# Recognition of FdsD by a helical minibinder

The target is FdsD, the delta subunit of NADH-dependent formate dehydrogenase from Marinomonas.

Target sequence: MFHTEEESIVTMINQIAQNNVSAGSESEVADMVENHIVKFWSRRMKKILAEQLASGTAEFEPAALVVAQRLSAKASA

Starting binder: MKPEDLLEMAEAYERTTKEDPGLRPLGEESLRNLLRYFKENIPKASKEEQAKVVEVMAKVSPRVPEDIRKALERVRRKYRSQ

Here is the predicted structure of the unmutated complex.
Amino acid sequence: MFHTEEESIVTMINQIAQNNVSAGSESEVADMVENHIVKFWSRRMKKILAEQLASGTAEFEPAALVVAQRLSAKASA
Amino acid sequence: MKPEDLLEMAEAYERTTKEDPGLRPLGEESLRNLLRYFKENIPKASKEEQAKVVEVMAKVSPRVPEDIRKALERVRRKYRSQ
């Protein structure tokens, strides 16, 4: 089945969060996930992530939500 | 995702892992995730879109690790539609 790029972005950050739950607390998992996205994701992918957060319709894993919120806040600054 | 995203990620991989080789596993995970997206979507794309993806993958290939490069080459070979 086709995944839209929006669905794929949310799925990818959730999978990264799930793959890193062994890092510890939600905050520690979020640090690992954020580092992944900041270092490697394209600007457009980060923009889509921010748009998905703003829409209120995406389902984020807890650590993934923290990262999306952090990155959105940094873009606004 | 657009083919430009894959190129930008490959450039980020090359730059980031040169500065910090310990980040290679994370960078490889990012590249594999995006490659999976393209592999899932390219069969249903128009021939024009397939050609664009193949062209960009050729630019990406020299910037990525061998196993990812081989995977890109398999996709390019499958969808080369000239």

All structures and effects on binding described here are computed predictions, plausible perhaps, but not measured.

## The second helix and its neighbours

The first candidate carries the binder edits L23I and E40Q. Both lie in helix 2, where L23 rests against target K39 and E40 grazes target F2 and H3. One would expect this variant to bind about as tightly as its parent, the best design so far. I23 reaches target K39 and F40, but binder L26 loses F40, perhaps an even trade. Q40 makes no lasting contact, and neither edit is kept.

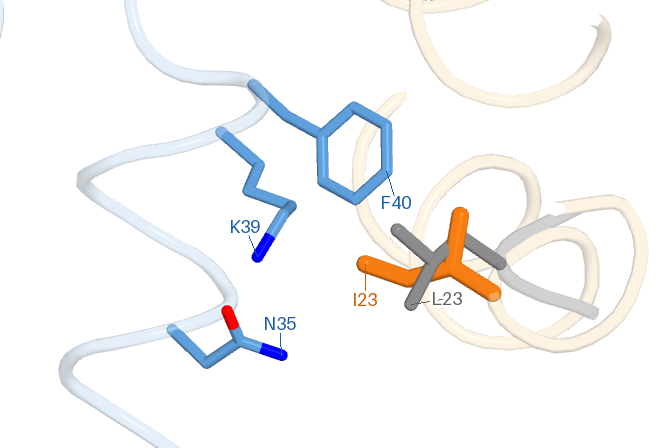
L23I beside target N35, K39 and F40, with the old side chain gray, the new one orange and target residues blue. Here and below, any dashes link polar atoms that lie close in one sampled model; the text counts only contacts that most of the models share.

R36E reverses a helix 2 charge that only brushes target Q15. With the parent as the baseline, predicted affinity stays about level. E36 finds no stable partner, suggesting a peripheral position, and the parent stands.

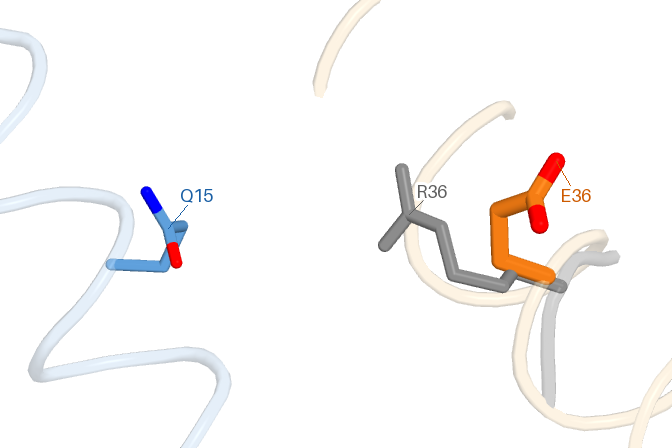
R36E beside target Q15.

Y13K and L26A alter two neighbours of target F40: Y13 skims it from helix 1, and L26 leans on it from helix 2. The predicted effect on binding is strongly unfavorable, and the pair is dropped. No reliable binding mode emerges. Stripping nonpolar surface from around the ring may be responsible, but this candidate cannot separate the edits.

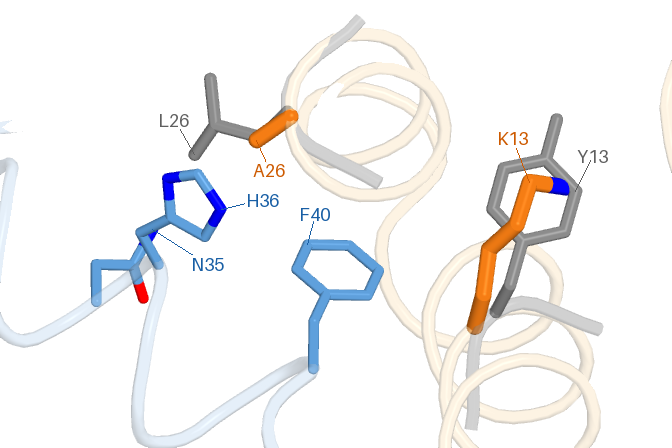
Y13K and L26A laid onto the parent's pose, with target N35, H36 and F40.

S30A and N41R both fall in helix 2, where S30 hydrogen-bonds to target H36 and touches F40, while N41 grazes target F2 and H3. The edits enhance predicted affinity and are carried forward. A30 nestles against target H36 and F40, and R41 hydrogen-bonds to the backbone of target H3. Binder M9 also gains target F40, and binder L34 gains target M45. A methyl group plausibly suits the aromatic patch, and arginine reaches farther than asparagine; either could supply the gain.

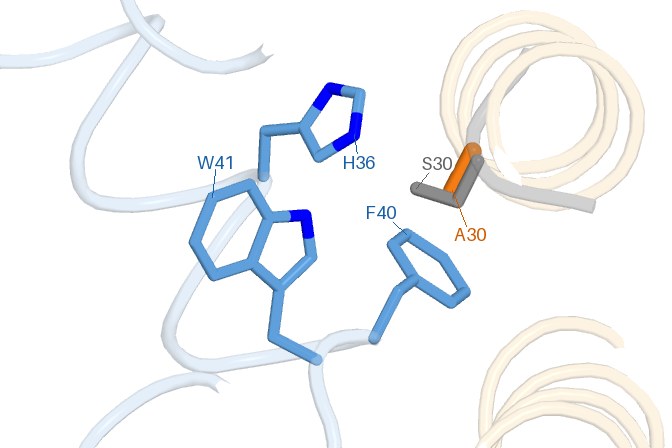
S30A beside target H36, F40 and W41.

## The amino termini of both chains

M1Y and D5M change the start of the binder. M1 makes a backbone hydrogen bond to target E5 and touches target I9 and M45. D5, in helix 1, hydrogen-bonds to target S42, forms a salt bridge with target R44 and also meets M45. One would expect this variant to bind far more weakly than the parent, and it is discarded. The binder shifts, bringing Y1 to target F2 and H3 and M5 to target M12, while binder E8 loses its hydrogen bond to the target R43 backbone. New contacts apparently cannot replace the original polar network.

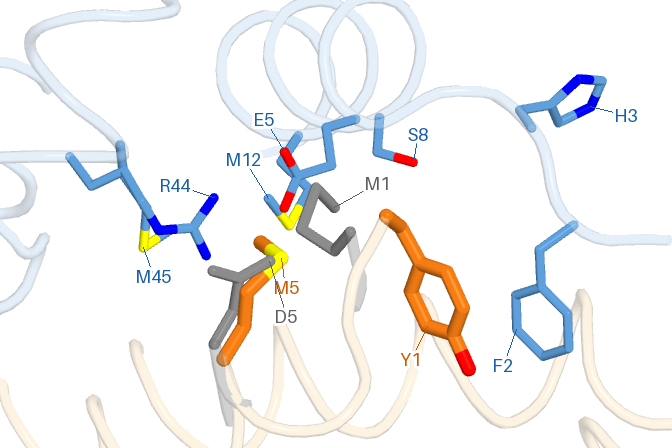
M1Y and D5M, with the old binder laid onto the new pose, near target F2, H3, E5, M12, R44 and M45.

E8Y and R41Y exchange charges for rings. E8, in helix 1, lies against target S42 and holds target R43 by a salt bridge and a hydrogen bond to its backbone; R41 bonds to the target H3 backbone. Against the parent, the pair lowers predicted affinity and is not kept. Y8 touches target W41 and S42 but releases R43, and Y41 has no lasting contact. Lost polar bonds at either site could explain the decline.

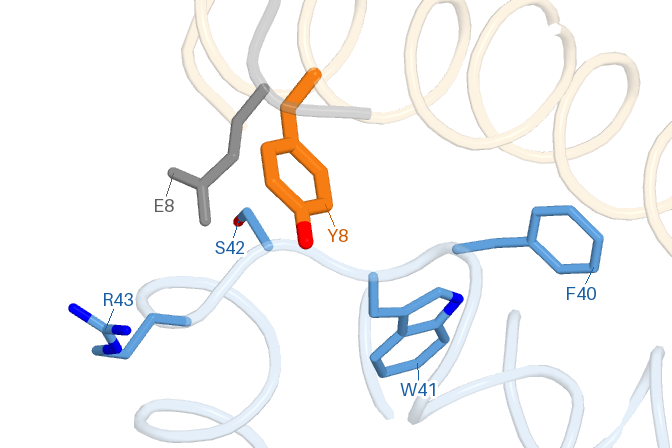
E8Y beside target F40, W41, S42 and R43.

K44R and K52F replace a helix 2 lysine lying against target F2 and a helix 3 lysine with no regular target contact. The computed verdict is favorable, and both edits enter the parent. Binder R44 still meets target F2, and F52 remains unengaged, so the contacts do not explain the gain.

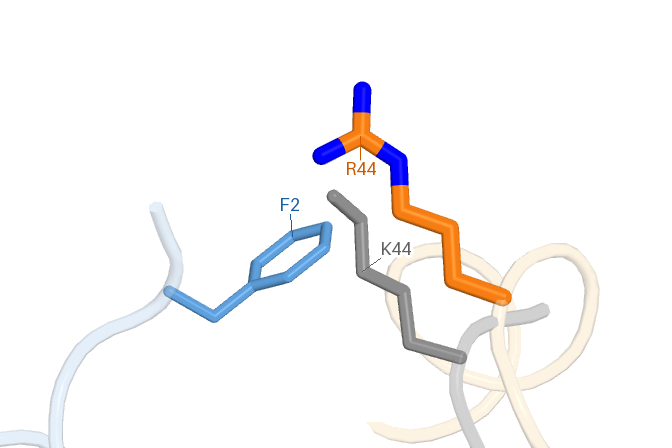
K44R beside target F2.

R41K alters an arginine that now touches target F2 and hydrogen-bonds to target S8 and the H3 backbone. The edit reduces predicted affinity, so arginine stays. K41 merely brushes target H3. Because the charge is unchanged, the reach and hydrogen-bonding geometry of the guanidinium group probably matter.

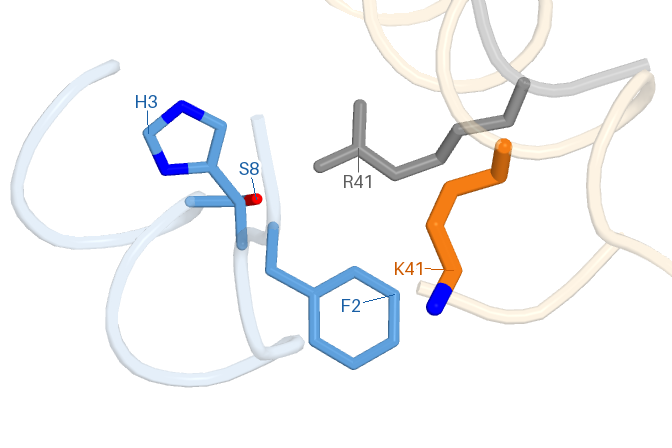
R41K beside target F2, H3 and S8.

## The first helix and its leading loop

A12Y enlarges a helix 1 residue that skims target K39 and F40. One would expect binding about as tight as the parent's, and alanine is retained. Y12 lies against target F40 and W41, and binder E29 gains a hydrogen bond to target N20. However, the positive charge of binder K2 approaches that of target R44, possibly offsetting these additions.

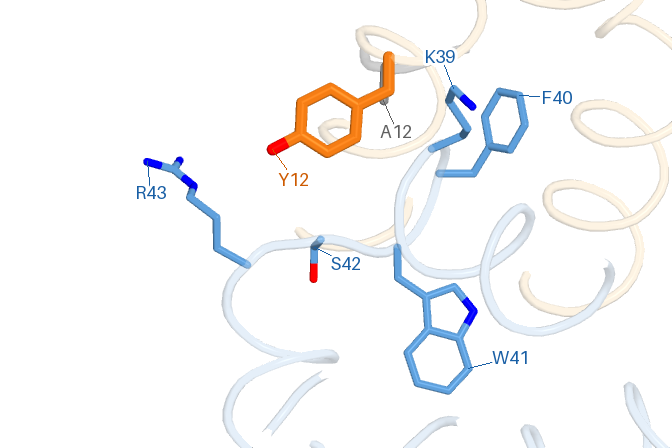
A12Y beside target K39, F40, W41, S42 and R43.

K2S shortens a loop residue that runs alongside target R44. Relative to the parent, it lowers predicted affinity and is dropped. S2 only grazes target E5 and R44. Lysine's long chain seems to offer useful packing despite the like charges.

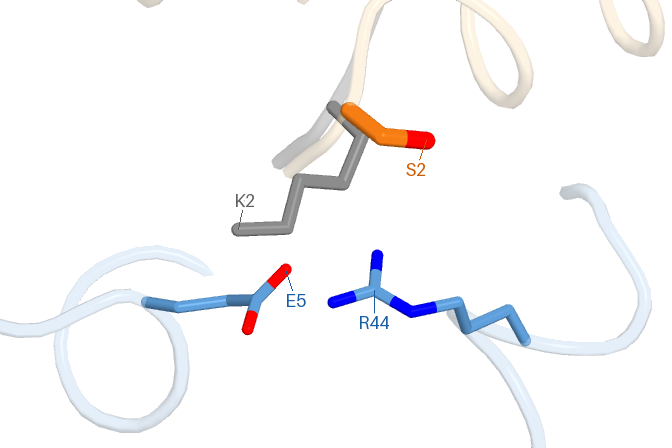
K2S beside target E5 and R44.

D5Y replaces the aspartate that bonds to target S42 and R44 while sitting near the like charge of target E5. The predicted effect is strongly unfavorable, and the parent stands. Y5 hydrogen-bonds to target E5 and touches target R44 and M45, but the salt bridge and S42 bond vanish, as does the bond from binder E8 to the target R43 backbone. Relieving repulsion appears to be poor compensation.

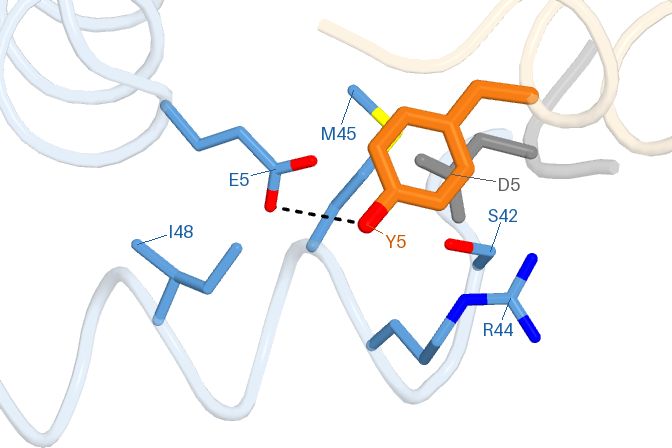
D5Y beside target E5, S42, R44, M45 and I48.

D5E lengthens that same aspartate, while E40K reverses a helix 2 charge at the fringe of target F2. The edits sharply reduce predicted affinity and are discarded. K40 stays marginal. The new glutamate keeps the salt bridge to target R44 but loses target S42 and M45, and binder E8 again loses its bond to the R43 backbone. Although D5E is not isolated, all the replacements tried here suggest that aspartate's length matters along with its charge.

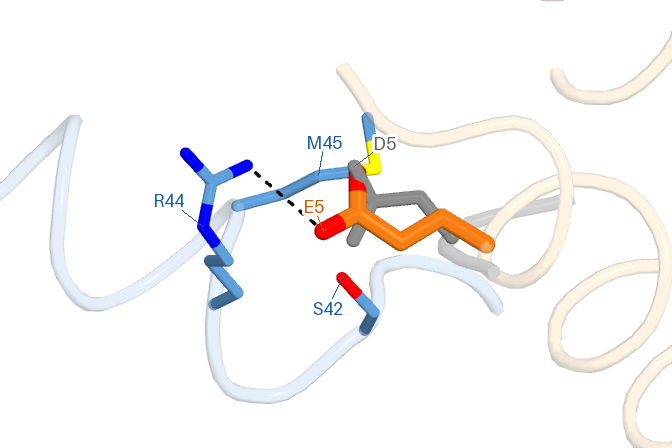
D5E beside target S42, R44 and M45.

E8R and M9F alter adjacent helix 1 residues: E8 pairs with target R43, and M9 fits among target F40, W41 and M45. One would expect far weaker binding than with the parent, which is retained. The binder can no longer be placed with confidence. Arginine may repel target R43, a rigid ring may fit poorly where methionine can bend, or both.

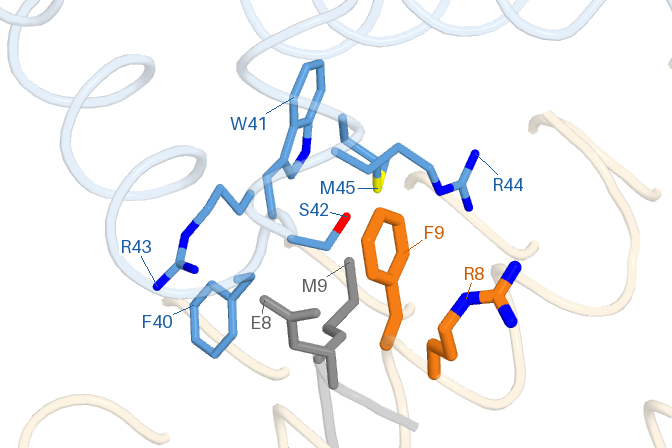
E8R and M9F beside target F40, W41, S42, R43, R44 and M45.

## The surroundings of target F40

Y13M replaces a helix 1 tyrosine that now rests on target F40. With the parent as the baseline, predicted affinity falls, so tyrosine stays. M13 hardly reaches F40, suggesting that the aromatic contact is useful.

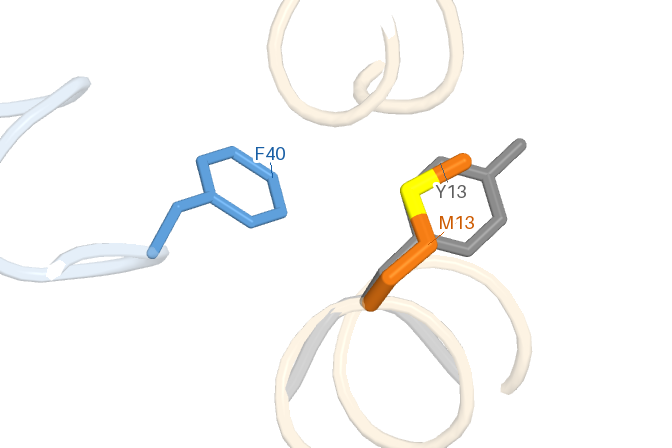
Y13M beside target F40.

L26A, this time alone, trims a helix 2 leucine touching target N35, H36 and F40. The computed call is favorable, and the edit is carried forward. A26 only skims target H36 and F40, while binder E29 gains a hydrogen bond to target N19 and binder D5 no longer lies close to target E5. Less bulk may let the helix settle better. This points to Y13K as the likelier problem in the earlier pair, although the parent has since changed.

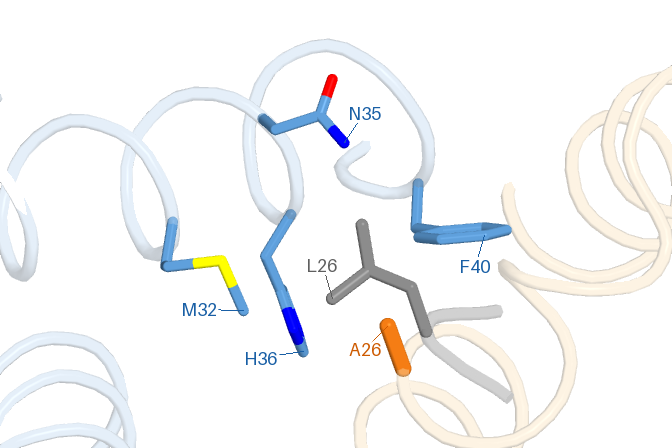
L26A beside target M32, N35, H36 and F40.

K2Q and G27W replace the lysine alongside target R44 and a helix 2 glycine that grazes target F40. The edits greatly reduce predicted affinity and are dropped. No dependable pose remains to explain why. Tryptophan may crowd target F40, though losing the lysine could contribute.

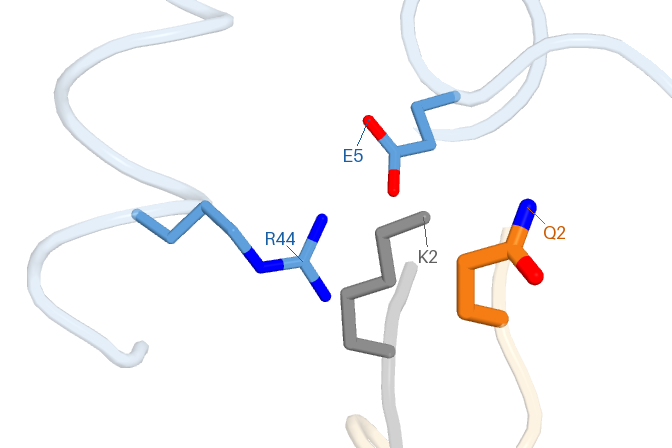
K2Q beside target E5 and R44.

## The interface as a whole

The best design combines L26A, S30A, N41R, K44R and K52F. Its interface is confidently modelled, and it is predicted to bind far better than the starting binder.

Final sequence: MKPEDLLEMAEAYERTTKEDPGLRPAGEEALRNLLRYFKERIPRASKEEQAFVVEVMAKVSPRVPEDIRKALERVRRKYRSQ

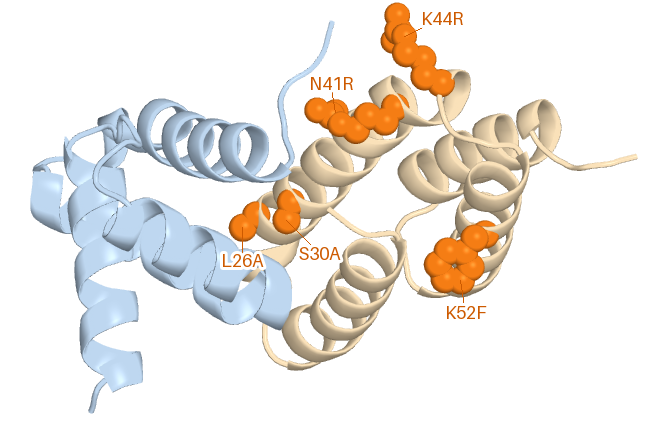
The final complex, with the target pale blue, the binder pale orange and side chains that differ from the start as orange spheres.

The predictions favor acidic side chains facing target S42, R43 and R44: a short aspartate at binder position 5 and glutamate at 8, with lysine retained at 2. Beside them, binder M1, M9 and L34 cover target M45 with nonpolar surface.

Around target H36 and F40, they favor tyrosine at binder position 13 and a small residue at 26, with alanine at 30 also part of an improved design. Binder T16, L23, E29 and Y37 make further contacts, and isoleucine appears tolerated at 23. Near the target's amino terminus, arginine is preferred at binder position 41 for its hydrogen bonds, while the benefit of arginine at 44 cannot be separated from K52F.

The predictions argue against disturbing the acidic pair, removing the ring at 13 and, less certainly, adding bulk at 9 or 27. They also caution that preserving a charge need not preserve its hydrogen bonds, and that extra contact, as at position 12, need not improve binding.